The starting design was a 116-residue nanobody (VHH) modelled against a DUF1653 domain-containing protein from an unclassified Caudoviricetes virus, or possibly one domain of that protein.

Target sequence: MPTESKTYWQHRKSGGLYTVLYDNATREHDLEPVVVYRALSDGRIWVRPAAEFFDGRFEMITAGDDDAVLA

Starting design: EVQLQASGGGLVQAGGSLRLSCAASRSISSLYSMGWYRQAPGKQRELVASISSKGGIWYPDSVKGRFAISRDNAENTVYLQMNSLKPEDTAVYYCNTRLDEDSEFWGQGTQVTVSS

Residues are numbered sequentially along each chain, not by an antibody scheme. All structures and binding outcomes came from computation rather than measurement.

The binder's CDR2 ran from the target's strand residue Glu59, met by Ser52, Ser53 and Lys54, to its helical Ala50 and Phe54, covered by Trp58. Tyr32 and Ser33 of CDR1 and Arg98 and Glu101 of CDR3 faced target loops bearing Arg12, Lys13, Asp55, Gly56 and Arg57. In the framework, Leu47 rested on target Ala51, Asp61 bonded to Asn24, and Lys64 paired with Asp23. Each substitution was made in the parent sequence, meaning the best design up to that point.

## Variant 1: Ser52→Thr

Once Ser52→Thr was made in CDR2, the predicted interaction with the target was strengthened. Serine had hydrogen-bonded to target Glu59, and threonine kept that bond. The contacts therefore did not explain the gain, although threonine's branched side chain may have held the hydroxyl more steadily. This variant became the parent sequence.

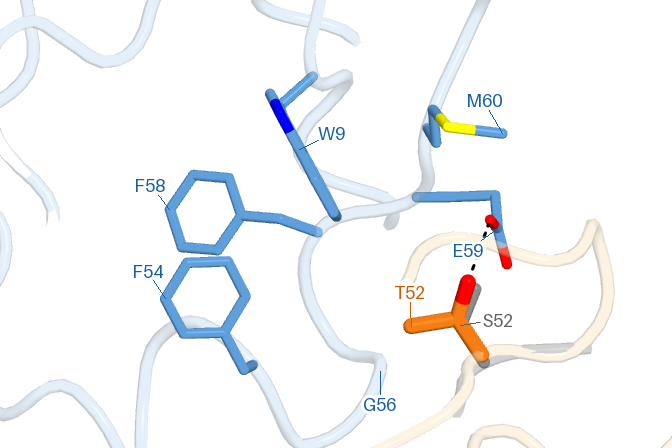
Ser52→Thr near target Phe54, Gly56, Phe58 and Glu59, with the old side chain in gray, the new one in orange and target residues in blue. Only one of the repeated predictions is pictured each time, with dashes for its possible hydrogen bonds; a bond that most other predictions lack is treated as absent in the text.

## Variant 2: Ser53→Glu

Ser53→Glu in CDR2 was predicted to leave the binder holding the target far less tightly, and was discarded. Serine had hydrogen-bonded to target Arg12 and Glu59, with its backbone also bonding to Glu59. The variant could not be placed reliably on the target. A carboxylate beside Glu59 plausibly brought repulsion where a hydroxyl could donate a bond.

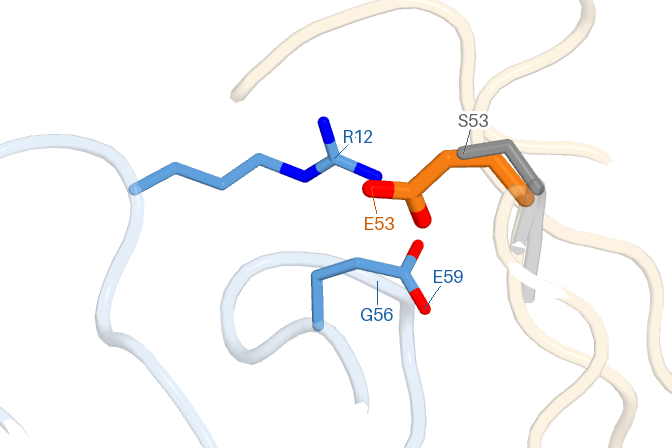
Ser53→Glu, laid onto the parent's pose, with target Arg12, Gly56 and Glu59.

## Variant 3: Lys54→Arg

With Lys54→Arg in CDR2, the binder was expected to bind about equally well, and lysine was retained. Either residue lay against target Glu59 and bonded to it through the backbone. That bond needs no particular side chain, and the length and positive charge changed little.

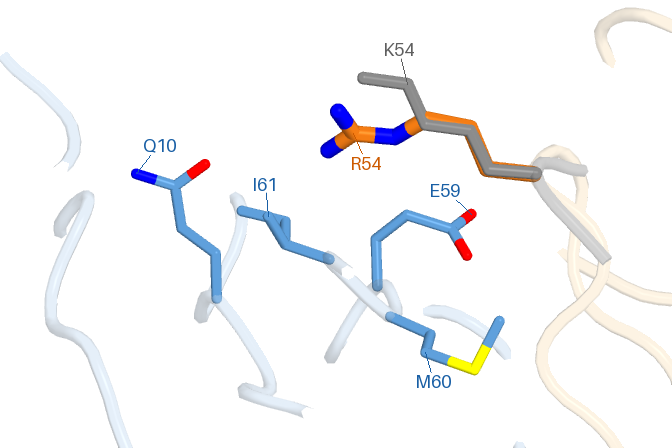
Lys54→Arg with target Gln10, Glu59, Met60 and Ile61.

## Variant 4: Ser50→Gly

Once Ser50→Gly was made in CDR2, the modelled interaction was essentially preserved, and the parent sequence stood. Serine's hydrogen bond to the backbone of target Phe54 disappeared, and glycine made no lasting contact. Binder Trp58 lost a hydrogen bond to target Asp23 but reached Pro33, while binder Thr52 settled against target Gly56. The new packing may have offset the lost bonds.

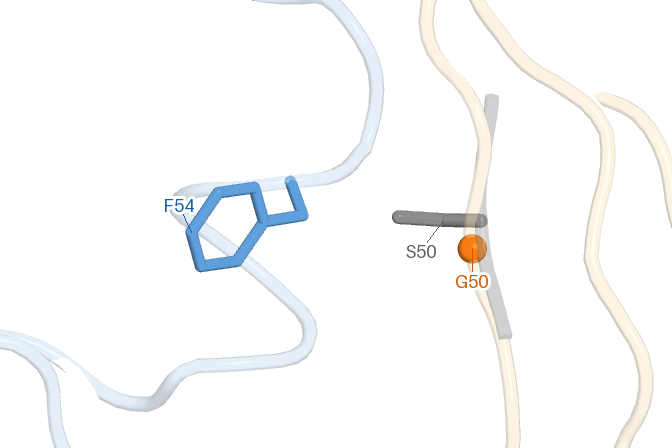
Ser50→Gly with target Phe54.

## Variant 5: Ser33→Thr

Ser33→Thr in CDR1 probably loosened binding, according to the prediction, and was not kept. Serine had rested on target Asp55 and bonded to its backbone. Threonine pressed against Asp55 and Gly56 without that bond, and neighbouring binder Tyr32 lost touch with target Arg57. The added methyl group may have crowded CDR1 against the target loop.

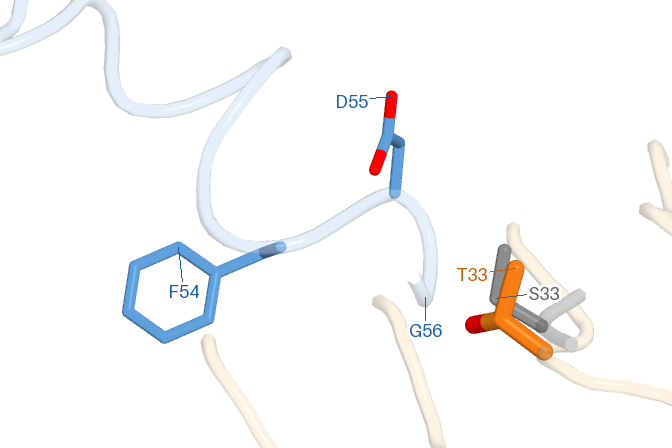
Ser33→Thr with target Phe54, Asp55 and Gly56.

## Variant 6: Arg98→Ile

With Arg98→Ile in CDR3, the binder was predicted to bind worse, so arginine stayed. It had formed a salt bridge with target Asp55, despite lying near the like charge of Arg57. Isoleucine still touched Asp55 but could not pair with it, and binder Glu101 no longer packed against target Arg57. The salt bridge was apparently worth more than relief from the repulsion.

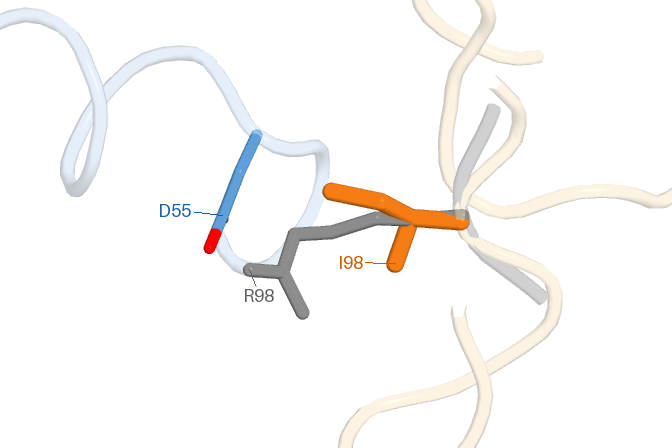
Arg98→Ile with target Asp55.

## Variant 7: Ser53→Asp

Once Ser53→Asp was made, the computed interaction was severely undermined, and the variant was dropped. Aspartate formed a salt bridge with target Arg12, and binder Lys54 gained one with Glu59. However, the hydrogen bonds to target Glu59 from position 53, Thr52 and the Lys54 backbone were all lost. Together with the glutamate result, this suggested that an acid here disrupted CDR2's hold on Glu59, a loss that new ion pairs could not repay.

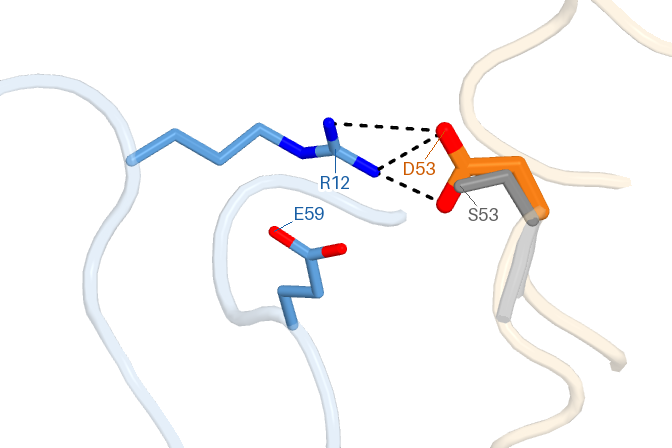
Ser53→Asp with target Arg12 and Glu59.

## Variant 8: Tyr32→Ile

Tyr32→Ile in CDR1 left the binder holding the target about as tightly in the prediction, and was not adopted. Tyrosine had lain across target Arg12, Gly56 and Arg57. Isoleucine kept Arg12 and Gly56 but not Arg57, and binder Ser33 stopped packing against target Asp55. A sizeable aliphatic side chain thus seemed an adequate substitute for the ring.

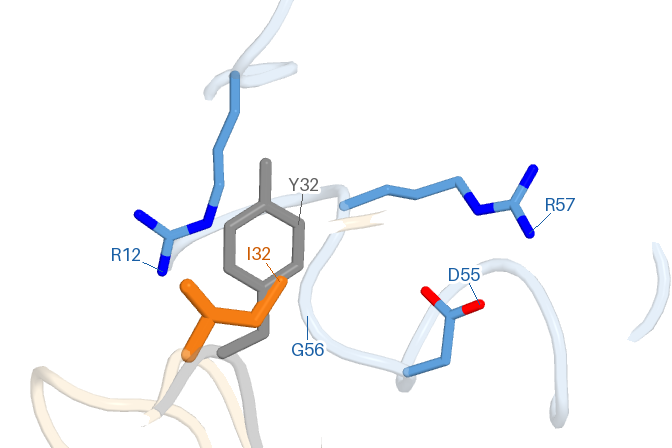
Tyr32→Ile with target Arg12, Asp55, Gly56 and Arg57.

## Variant 9: Glu101→Asn

With Glu101→Asn in CDR3, the binder was expected to bind worse, and glutamate was retained. It had formed salt bridges with target Lys13 and Arg57, whereas the shorter, neutral asparagine found no stable partner. Binder Tyr32 and Ser33 also lost packing on the target's Asp55–Arg57 loop. New contacts from binder Leu47 to target Phe54, and from Arg98 to Gly56 and the Asp55 backbone, did not compensate. This basic patch appeared to need an opposing charge.

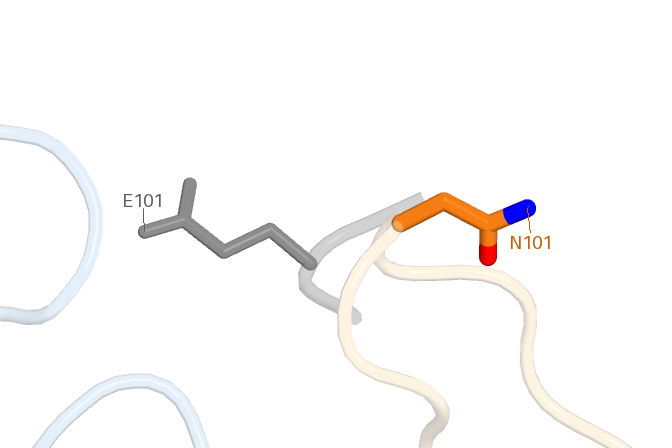
Glu101→Asn, with the parent laid onto the new pose and no target residue near enough to be drawn.

## Variant 10: Ser33→Glu

Once Ser33→Glu was made, the predicted interaction was greatly weakened, and the substitution was rejected. Serine had bonded to the backbone of target Asp55, but the variant had no dependable bound arrangement from which to read contacts. Glutamate would presumably have added both bulk and a like charge next to Asp55.

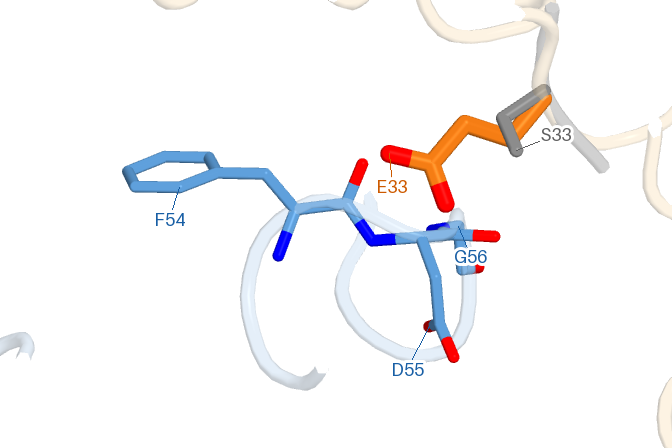
Ser33→Glu, laid onto the parent's pose, with target Phe54, Asp55 and Gly56.

## Variant 11: Gly56→Asn

Gly56→Asn in the binder's CDR2 was predicted to leave it bound less tightly, so glycine stayed. Glycine had only grazed target Trp9, Glu59 and Met60. Asparagine packed against Met60, but binder Thr52 and Ser53 lost their hydrogen bonds to target Glu59. The added side chain may have displaced or reshaped the loop, trading those bonds for a less useful contact.

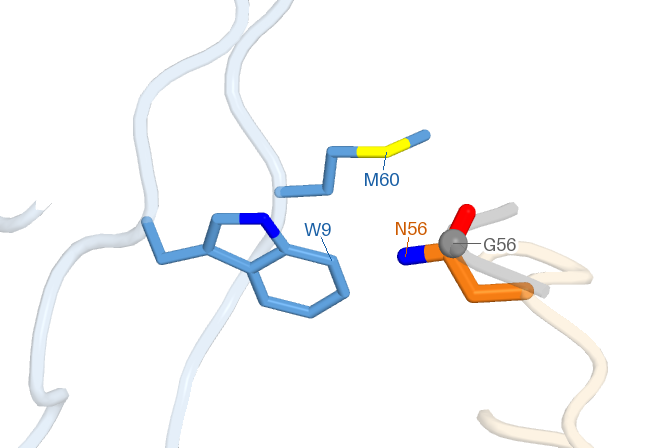
Binder Gly56→Asn with target Trp9 and Met60.

## Variant 12: Ser33→Ala

With Ser33→Ala, the binder was expected to bind about as well as the parent sequence, which remained unchanged. Alanine gave up serine's hydrogen bond to the target Asp55 backbone and only brushed Asp55 and Gly56. That bond therefore seemed dispensable, pointing to bulk as the likelier problem with threonine.

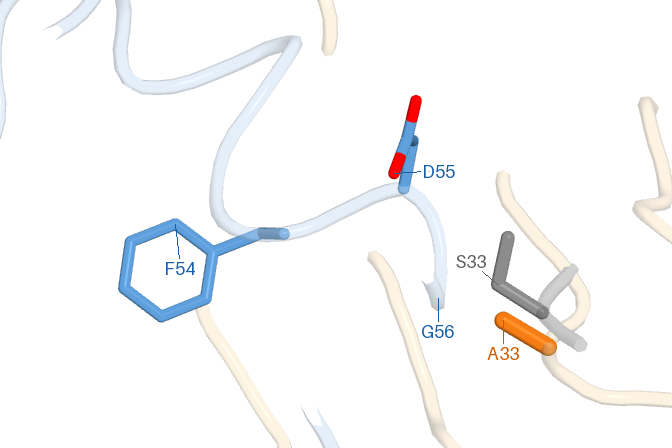
Ser33→Ala with target Phe54, Asp55 and Gly56.

## Variant 13: Trp58→Phe

Once Trp58→Phe was made in CDR2, the modelled interaction was weakened, and tryptophan was kept. It had covered target Asp23, Ala50 and Phe54 while hydrogen-bonding to Asp23. Phenylalanine still met Asp23 and Phe54 but lost Ala50 and the hydrogen bonding, and binder Asp61 came close to the like charge of target Asp23. The indole's breadth and its NH donor may both have mattered.

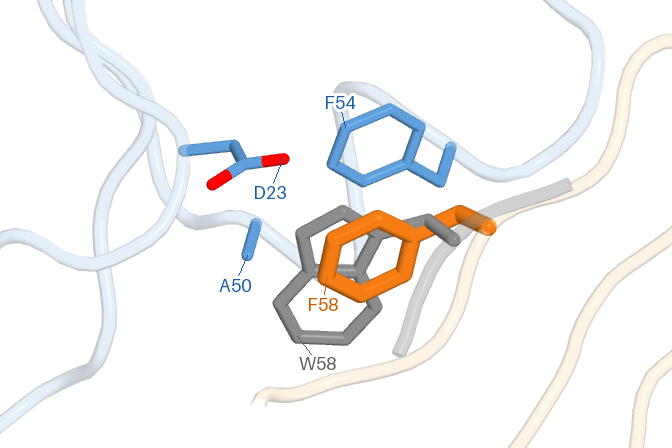
Trp58→Phe with target Asp23, Ala50 and Phe54.

## Variant 14: Tyr32→Pro

Tyr32→Pro probably left the binder far less tightly bound, as computed, and was discarded. Tyrosine had covered target Arg12, Gly56 and Arg57, while the proline variant gave no trustworthy complex. Since isoleucine had been tolerated, loss of the aromatic ring was an unlikely cause. Proline's constrained backbone and missing amide hydrogen may instead have distorted CDR1.

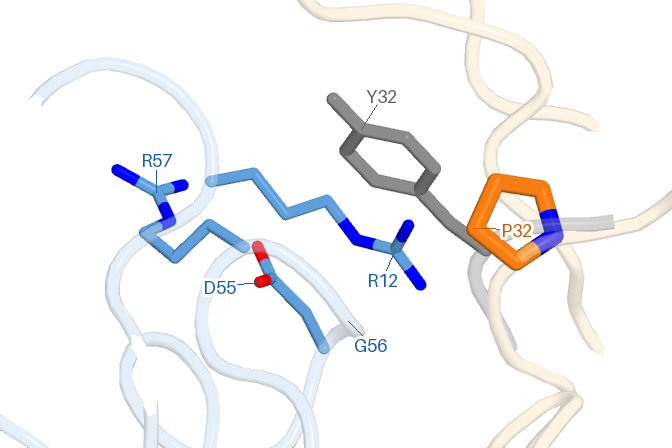
Tyr32→Pro, laid onto the parent's pose, with target Arg12, Asp55, Gly56 and Arg57.

## Variant 15: Ser33→Gly

With Ser33→Gly, the binder was predicted to bind better, and this variant became the parent sequence. Glycine lacked serine's backbone-directed hydrogen bond and scarcely reached target Asp55. The salt bridges from binder Lys64 to target Asp23 and from Glu101 to Lys13 also vanished, as did the packing of Asp61 on Asn24. These losses did not account for the gain. Glycine may have eased crowding or freed the CDR1 backbone, consistent with alanine being neutral and the larger threonine and glutamate being unfavorable.

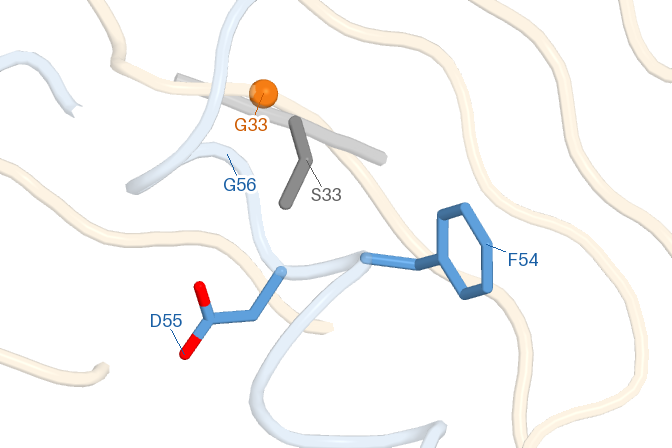
Ser33→Gly with target Phe54, Asp55 and Gly56.

## Variant 16: Ser50→Leu

Once Ser50→Leu was made, the predicted interaction was sharply undermined, and serine was retained. Serine had rested against target Phe54 and bonded to its backbone. Leucine touched Phe54 and Asp55 without that bond. Because glycine had lost the same bond at no evident cost in the earlier parent sequence, the likelier cause was nonpolar bulk in a tight, partly polar space.

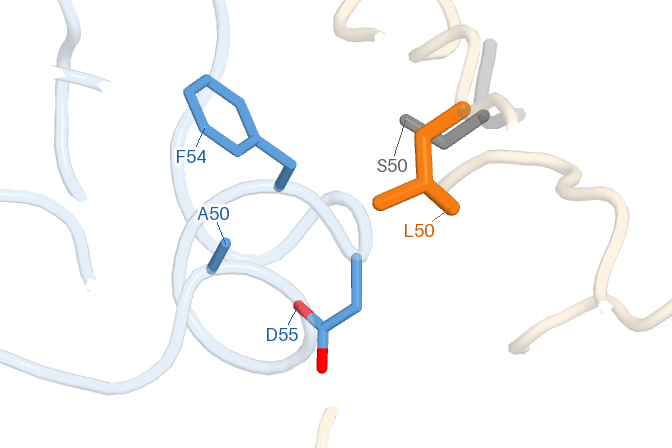
Ser50→Leu with target Ala50, Phe54 and Asp55.

## Variant 17: Lys54→Arg

Lys54→Arg, now combined with Gly33, was predicted to leave binding about as tight, and was not carried forward. Arginine again reproduced lysine's packing and backbone hydrogen bond with target Glu59, suggesting that the two basic residues were interchangeable here.

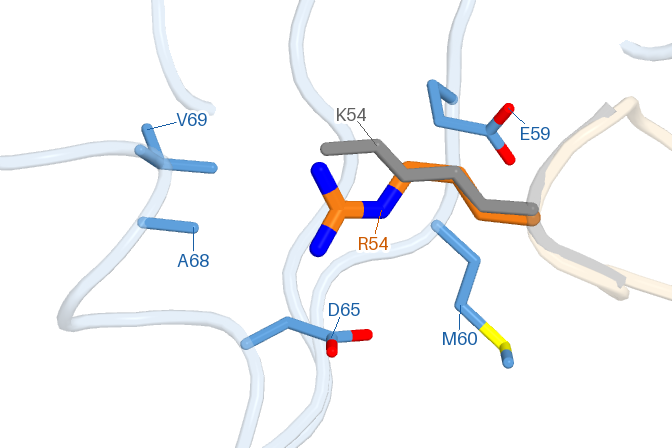
Lys54→Arg with target Glu59, Met60, Asp65, Ala68 and Val69.

## Final design

The best design carried Ser52→Thr and Ser33→Gly. It was predicted to bind far better than the starting design, although its modelled interface was only moderately confident.

Final sequence: EVQLQASGGGLVQAGGSLRLSCAASRSISSLYGMGWYRQAPGKQRELVASITSKGGIWYPDSVKGRFAISRDNAENTVYLQMNSLKPEDTAVYYCNTRLDEDSEFWGQGTQVTVSS

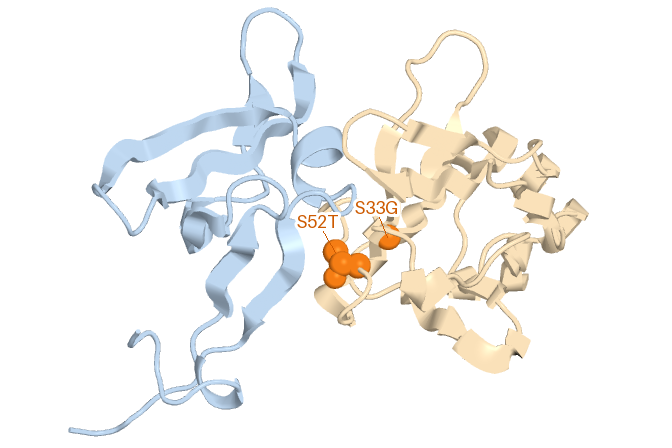
The whole final complex, with the target in pale blue, the binder in pale orange and side chains differing from the start as orange spheres.

## What the target wants from a binder

The predictions favored a CDR2 that kept its hydrogen bonds to target Glu59. That meant threonine at binder position 52, serine at 53, lysine or arginine at 54, and glycine at 56. Tryptophan was preferred to phenylalanine at 58, where it spanned target Ala50 and Phe54 and bonded to Asp23. In CDR3, complementary charge was favored, with Arg98 opposite target Asp55 and Glu101 opposite Arg57 and Lys13. Position 32 accepted tyrosine or isoleucine against target Arg12 and Gly56.

Binder positions facing target Phe54 and Asp55 were best kept small, with glycine at 33 and serine or glycine at 50. The predictions argued against bulk at those positions, acids at 33 or 53, proline at 32, asparagine at 56, and removal of the charge at 98 or 101. New contacts did not help when the hydrogen bonds to target Glu59 were lost in exchange.